# Side-chain changes at the interface of a minibinder and a bacterial DUF386 protein

A site that mixes aromatic and charged side chains poses a double problem: a binder must shield the nonpolar surface from water while leaving nearby polar groups solvated or paired. Such a site on a bacterial DUF386 domain-containing protein was the target of a 64-residue, two-helix minibinder. All structures and binding effects described here were computed, and would need to be confirmed by experiment.

Target sequence: MALAGMLDELIARVKDKKLLPGLQFLQALSPDFMAQKGPGFVGRFEIEEENLFALHQVYATSPESAARFEGHKKYIDLQYILGGEERILLTRLDELEPSVPYDEEKDIAFYKPKVWGEIILKAGMVAVFYPKDLHAPGLSTASGPSIVRKTVVKVRI

Starting binder: RGITEEGYEKEVKKQQRKLRRVKKKIDKVRATDLSKKEKKAEIRPFRRQMKKIVQDFVEALNAH

Co-folded model of the target and the binder:
């Protein structure tokens, strides 16, 4: 059940209250705090230990041919774009075996499903991915490659 | 302008240390023989402290 939109608007209408602390953390970040970071930057902050933590990432978007569908079991992803833009491919899965087995430490598995949709995220937008919301993030839009500045909050199930 | 990589790591260490100290106080309350209701009441101000520490972290990031 993927949701996406402008962060402030999504906070105003979100029904799942356990997302609020993570969304409010994102809301408090200045859009400029990573403005001088280049690709390869990674940062982490434990808001509430393993139950709620943030990962900051800066990277260049990739072509669709590099798309890699991923899924999670332990965490909900709140993927917030502070700068740049990216395409995230979506699929609808009922019963699929992973193409790369689930990694317990990283909370990730990879899949090769048919694409049925996409989200375009721009600065100020957040997307919410529950464990069953398979997605292929980090792709270039029609405008070409972009340097994306993203913070992902991981919310424990 | 944005925080430097070293500045980020320094701020993380500072605020994570504070969070761990408050968590220790919560853990001590949880280890007592107090009732469930009493534990909740004793933990509540520590929860507020943790929230303030997170707010301070974000403010430090934003100040750059």
């Amino acid at each position: 059940m993927a949701l996406a939109g402008m962060l402030d608007e999504l906070i105003a209408r979100v029904k799942d209250k356990k997302l609020l602390p993570g969304l409010q953390f994102l809301q408090a970040l200045s859009p400029d705090f990573m403005a001088q970071k280049g690709p390869g930057f990674v940062g982490r902050f434990e808001i509430e230990e393993e139950n709620l933590f943030a990962l900051h990432q800066v990277y260049a978007t990739s072509p669709e041919s590099a798309a890699r569908f991923e899924g999670h079991k332990k965490y909900i992803d709140l993927q917030y774009i502070l700068g740049g833009e990216e395409r995230i491919l979506l699929t609808r899965l009922d019963e699929l075996e992973p193409s790369v087995p689930y990694d317990e430490e990283k909370d990730i598995a990879f899949y090769k499903p048919k694409v049925w949709g996409e989200i375009i995220l721009k600065a100020g937008m957040v997307a919410v991915f529950y464990p069953k919301d398979l997605h292929a993030p980090g792709l270039s839009t029609a405008s070409g490659p972009s340097i994306v500045r993203k913070t992902v909050v991981k919310v424990r199930i | 302008r944005g925080i430097t990589e070293e500045g980020y790591e320094k701020e993380v260490k500072k605020q994570q240390r504070k969070l761990r100290r408050v968590k220790k106080k919560i853990d001590k309350v949880r280890a007592t023989d107090l009732s469930k209701k009493e534990k909740k009441a004793e933990i509540r101000p520590f929860r507020r402290q943790m929230k303030k520490i997170v707010q301070d972290f974000v403010e430090a990031l934003n100040a750059h």

Each variant was made from the best design so far and compared with it. Target residues are identified as such, and all others belong to the binder.

## The helices facing target F25 and F45

The first variant combined L19→F in helix 1 with L61→A in helix 2. These leucines had rested on target F45 and target F33, respectively. Predicted affinity was far lower, and no reliable binding pose emerged. The larger ring may have crowded the interface, or alanine may have left a cavity.

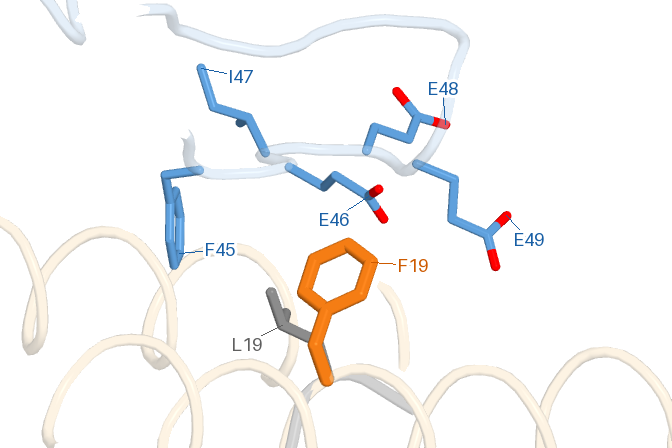
L19→F is overlaid on the earlier pose near target F45 and I47, with the old side chain gray, the new one orange and target residues blue. The close-ups each come from a single predicted structure, whose polar contacts are dashed; the text goes by what most predictions agree on, which may be fewer bonds.

Next came Q16→W, R47→S and N62→Y. Q16 had hydrogen-bonded to the backbone of target E46, R47 had formed a salt bridge with target E48, and N62 had bonded to the backbone of target A28 and S30. This variant was expected to be a much weaker binder. Its placement was uncertain, possibly because the replacements could not reproduce those polar contacts.

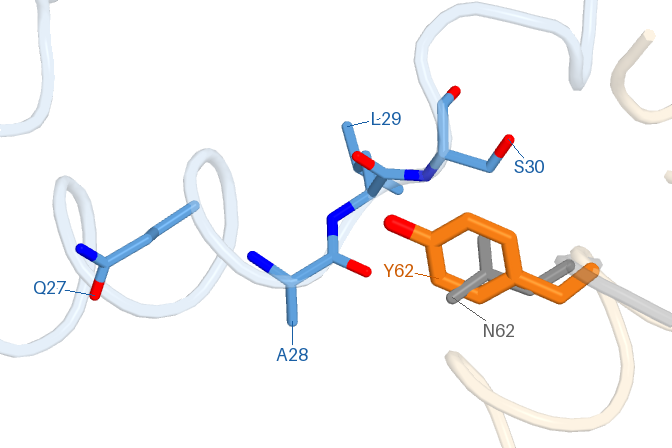
N62→Y is overlaid on the earlier pose beside target A28, L29 and S30.

V12→E and V58→W replaced a valine touching target F45 and another lying against target F25, A28 and L29. Predicted affinity fell sharply, with no well-defined complex. Either a carboxylate against an aromatic ring or an indole in a valine-sized space could have been responsible.

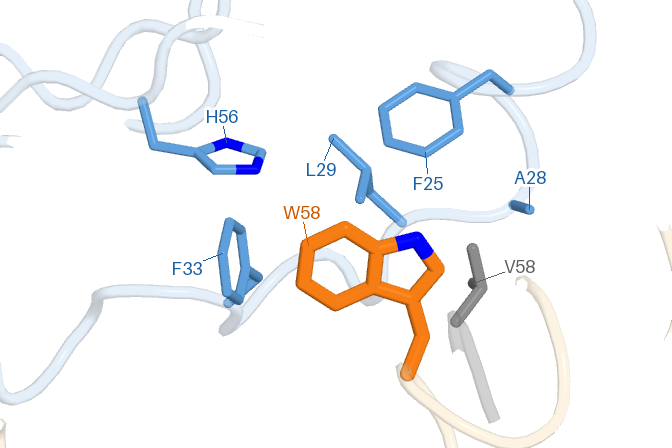
V58→W is shown with target F25, A28, L29 and F33.

Another variant carried E5→P, K23→R and F57→W. E5 had touched target F41, K23 had paired with target E49, and F57 had contacted target F25 and F45. A far weaker binder was expected, and it could not be placed reliably. Proline might have altered the start of helix 1, or tryptophan might have fitted poorly between the target rings.

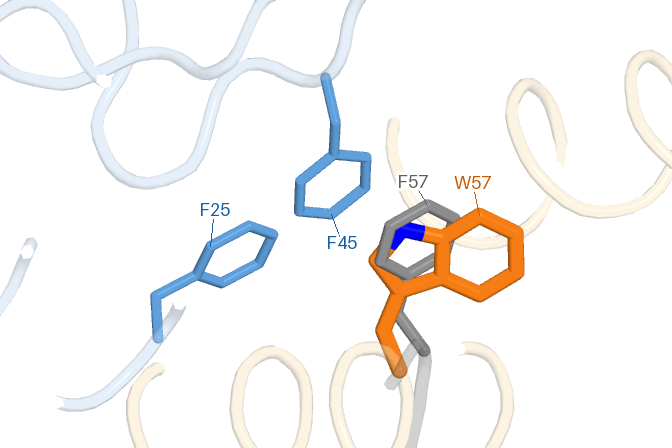
F57→W is overlaid on the earlier pose with target F25 and F45.

## The N-terminal loop and helix 1

E5→D and K23→N shortened the side chains that met target F41 and E49, respectively. Predicted affinity was much lower, and the pose was unresolved. Neutral asparagine could not have kept the lysine's salt bridge, a plausible cost.

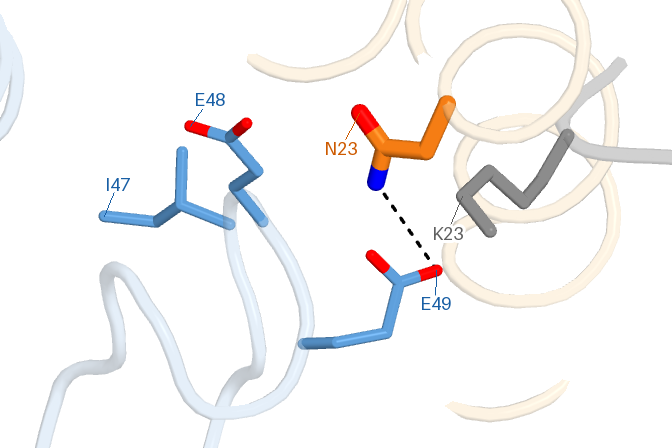
K23→N is shown beside target I47, E48 and E49.

G2→A altered a loop residue that grazed target D32 and F33, while Q16→V replaced the glutamine lying along target F45 and E46. The variant was expected to bind far more weakly and had no dependable pose. Valine lacked the amide needed to bond to the target backbone, although reduced loop flexibility could also have mattered.

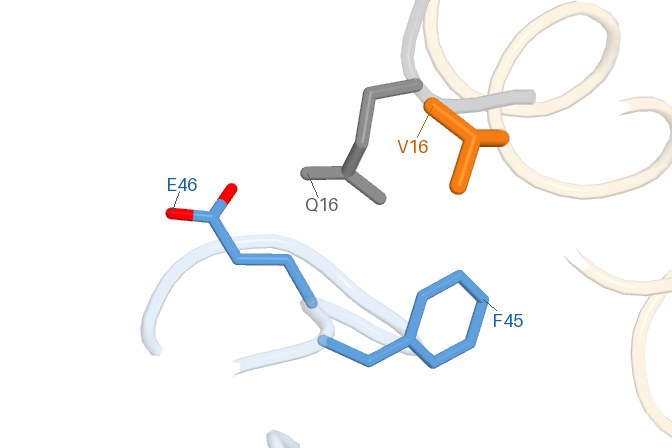
Q16→V is shown with target F45 and E46.

E5→K reversed the charge beside target F41 and was combined with Y8→L. The tyrosine had lain against target G43, R44 and H56, hydrogen-bonding to target H56 and the backbone of target R44. Predicted affinity dropped steeply, and no convincing arrangement was found. Leucine could not supply those bonds, and lysine may have been repelled by target K37.

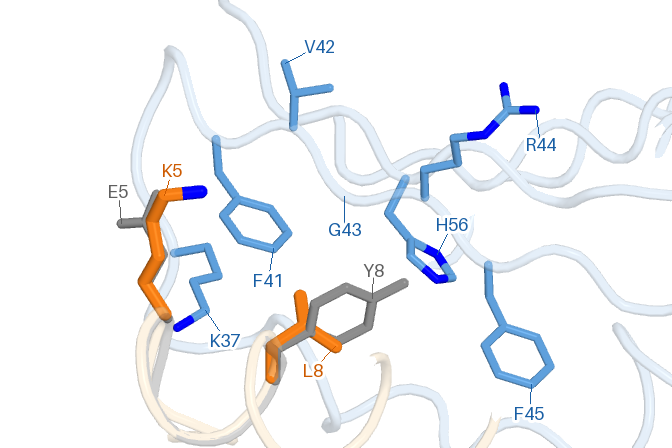
Y8→L and E5→K are overlaid on the earlier pose near target K37, F41, R44 and H56.

Q15→Y and L19→Q both changed residues resting on target F45. The result was expected to be a much weaker binder. Y15 only brushed that ring, and Q19 instead bonded to the backbone of target E46, which Q16 no longer did. Y8 gained contact with target F33, but F57 left target F25. Poorer coverage of the aromatic patch probably outweighed the gains.

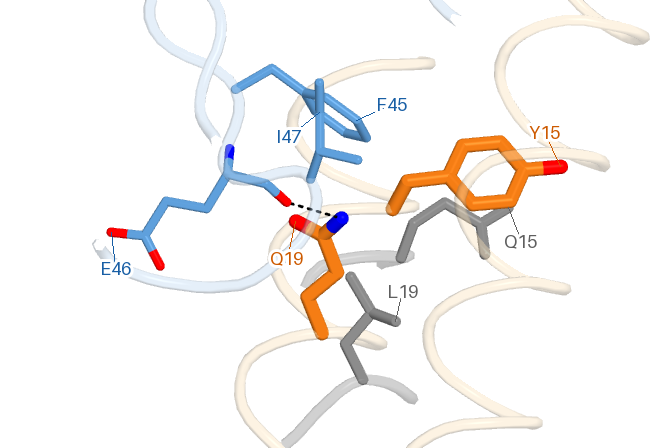
L19→Q and Q15→Y are shown with target F45, E46 and I47.

Still on the starting design, R1→G removed a side chain that skimmed target D32 and Q36, and E5→D shortened the acid on target F41. Predicted affinity was higher, and both changes were carried forward. G1 only grazed target Q36, whereas D5 kept its packing and formed a salt bridge with target K37. That pairing may have supplied the gain, which also cast suspicion on K23→N in the earlier aspartate variant.

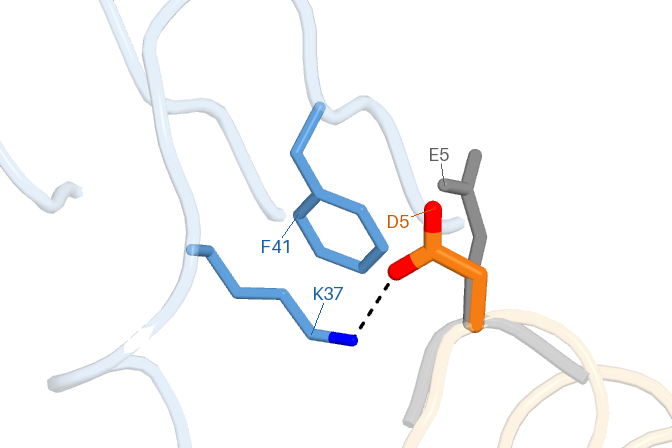
E5→D is shown with target K37 and F41.

## Helix 2, from the acidic loop to target H56

M50→K alone replaced a methionine that had made only glancing contact with target I47 and E48. The variant was expected to be a stronger binder and became the best design so far. K50 formed salt bridges with target E48 and E49, while K23 lost its own bridge to the latter. A positive charge at position 50 apparently suited this acidic loop well enough to offset the loss.

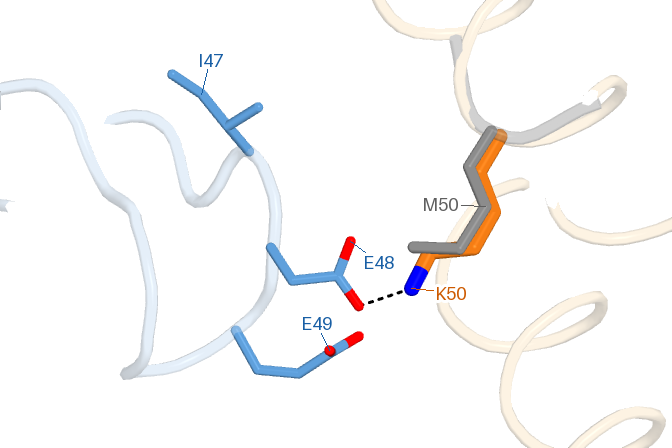
M50→K is shown beside target I47, E48 and E49.

F57→Y added a hydroxyl to the ring contacting target F25 and F45, and V58→I enlarged the residue on target F25, A28 and L29. Predicted affinity was far lower. Y57 kept its packing and hydrogen-bonded to target H56, but I58 lost target L29. Farther away, I3 lost its backbone hydrogen bond to target K37, D5 left target F41, and Y8 lost its bond to target R44. The added bulk may have disturbed how the binder sat.

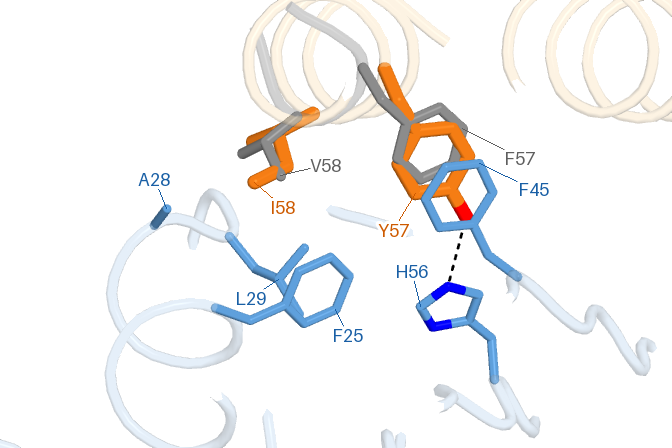
V58→I and F57→Y are shown with target F25, A28, L29, F45 and H56.

F57→Y was then paired with R48→K, at a position without lasting target contact. This too was expected to be a much weaker binder. In a shifted pose, Y57 bonded to target H56 and exchanged target F25 for target F33. The links from I3 and D5 to target K37 were lost, as was the bridge from K50 to target E49. Those losses might explain the decline, but the cause of the shift was unclear.

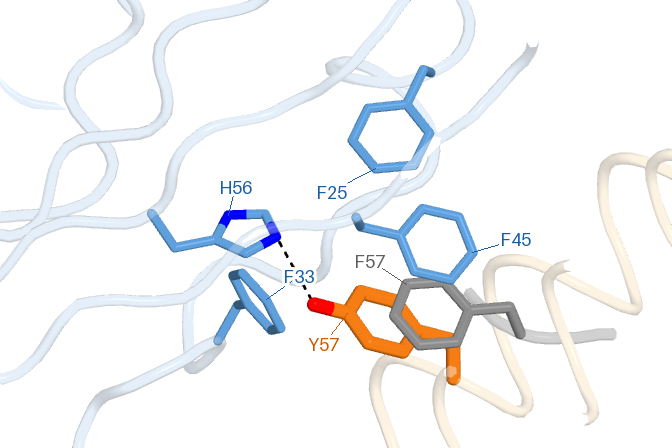
F57→Y is shown among target F25, F33, F45 and H56.

A further variant joined F57→Y to G7→E and K10→A, at helix 1 positions that had not steadily touched the target. Predicted affinity rose, and all three changes were kept. Y57 retained target F25 and F45 and bonded to target H56, this time without losses elsewhere. E7 and A10 stayed off the interface but may have stabilized the helix, since glycine is a poor helix former and alanine a good one. The tyrosine's hydrogen bond alone could not account for its differing outcomes.

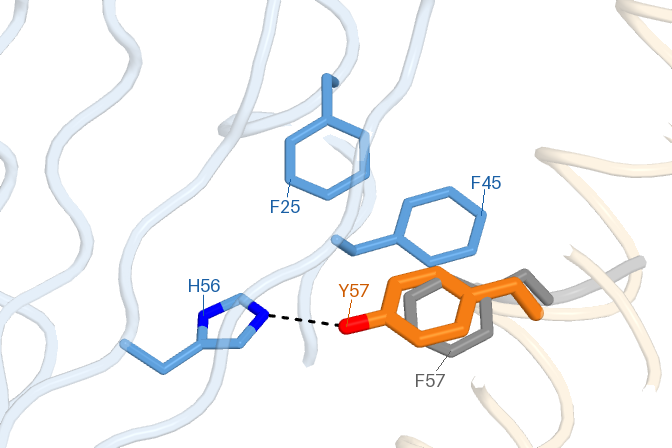
F57→Y is shown with target F25, F45 and H56.

## The hydrophobic patch and its polar rim

K23→R changed a residue lying against target E49, and V54→I enlarged one touching target F25, F45 and I47. Predicted affinity was essentially unchanged, and neither change was kept. The binder moved, placing I54 on target F25 and A28. R23 bonded to the backbone of target I47, R20 and R23 paired with target E49, and Y57 and V58 reached target F33. These gains seemed to balance the loss of the I3 and D5 contacts around target K37 and F41.

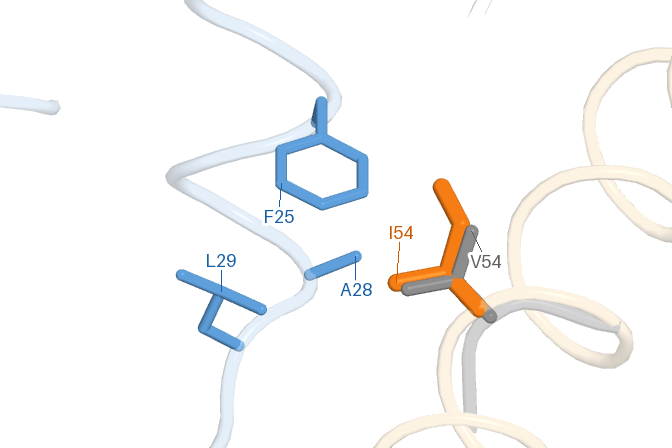
V54→I is shown near target F25, A28 and L29, with the old binder overlaid on the new pose.

G1→A altered the terminus that brushed target Q36, and N62→D replaced the amide bonded to the backbone of target A28 and S30. A weaker binder was expected. A1 remained peripheral, while D62 bonded to target S30 but lost the backbone interactions. A likely reason was that aspartate, unlike asparagine, cannot donate a hydrogen bond to a backbone carbonyl.

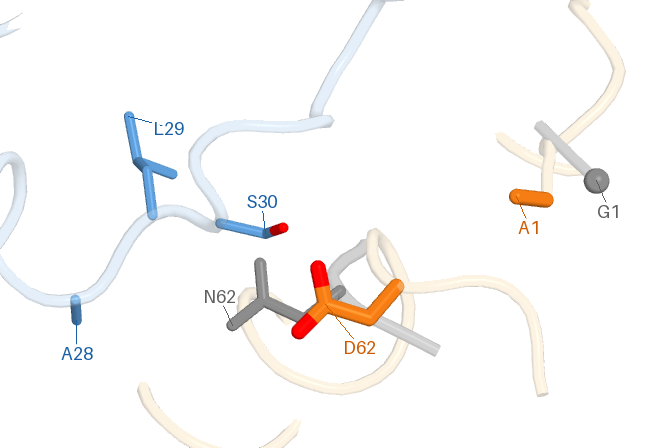
N62→D and G1→A are shown with target A28, L29 and S30.

D5→I alone replaced the acid that paired with target K37 and touched target F41. Predicted affinity was much lower. Isoleucine preserved the aromatic contact but not the salt bridge, suggesting that in this pose charge mattered more than added nonpolar surface.

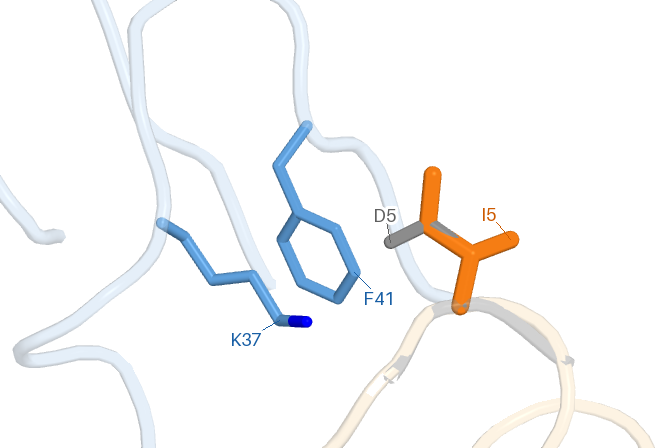
D5→I is shown beside target K37 and F41.

G2→P changed a loop residue that grazed target Q36, and V58→D put an acid in place of the valine on target F25, A28 and L29. The variant was expected to be a stronger binder, and both changes were retained. P2 made no persistent contact. In a shifted pose, D58 touched target F33 and hydrogen-bonded to the backbone and side chain of target S30, despite the nearby negative charge of target D32. L19 gained target I47, K23 target E48 and V54 target A28, while I3 and D5 released their contacts around target K37 and F41. The new bonds may have repaid the cost of desolvating aspartate, though a stiffer loop could also have contributed.

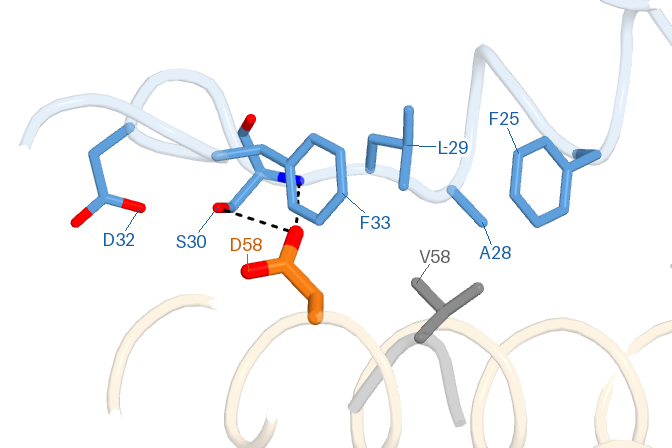
V58→D is shown with target F25, A28, S30, D32 and F33.

L19→F enlarged the residue on target F45 and I47, and R47→K replaced an arginine that now only skimmed target Q24. Predicted affinity was lower. F19 kept its neighbors and also reached target F25, while K47 had no stable partner. The contacts did not clearly explain the decline.

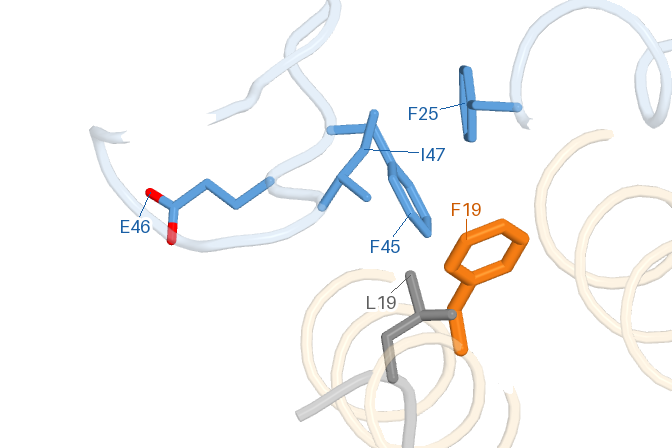
L19→F is shown with target F25, F45, E46 and I47.

## The interface as a whole

The best design overall carried R1→G, G2→P, E5→D, G7→E, K10→A, M50→K, F57→Y and V58→D. Its predicted affinity was far higher than that of the starting design, and its interface was modelled with confidence.

Final binder: GPITDEEYEAEVKKQQRKLRRVKKKIDKVRATDLSKKEKKAEIRPFRRQKKKIVQDYDEALNAH

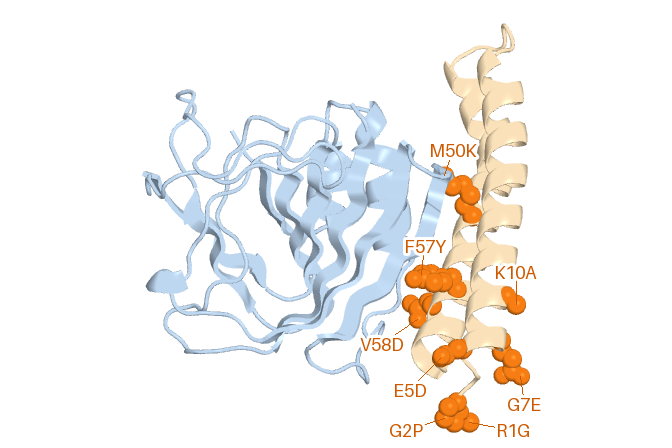
The final complex is shown with the target pale blue, the binder pale orange and side chains that differ from the start as orange spheres.

The predictions favored a closely fitted, largely nonpolar center. V12, Q15, Q16 and L19 covered target F45, V54 met target F25 and A28, and L61 lay against target F33, M34, K37 and F41. Y57 spanned the aromatic patch and bonded to target H56, although it was favored only alongside G7→E and K10→A.

Around that center, the predictions favored side chains able to hydrogen-bond to the target backbone: Q16 to target E46, D58 to target S30 and N62 to target M34. Lysine at position 50 and aspartate at position 5 were favored in the earlier pose, but their salt bridges were not among the final contacts. Mostly on the evidence of combined changes, the predictions argued against larger hydrophobic residues at positions 19 and 58, polar replacements for V12 or L19, truncation of L61, and removal of the hydrogen-bond donors at positions 8, 16 and 62.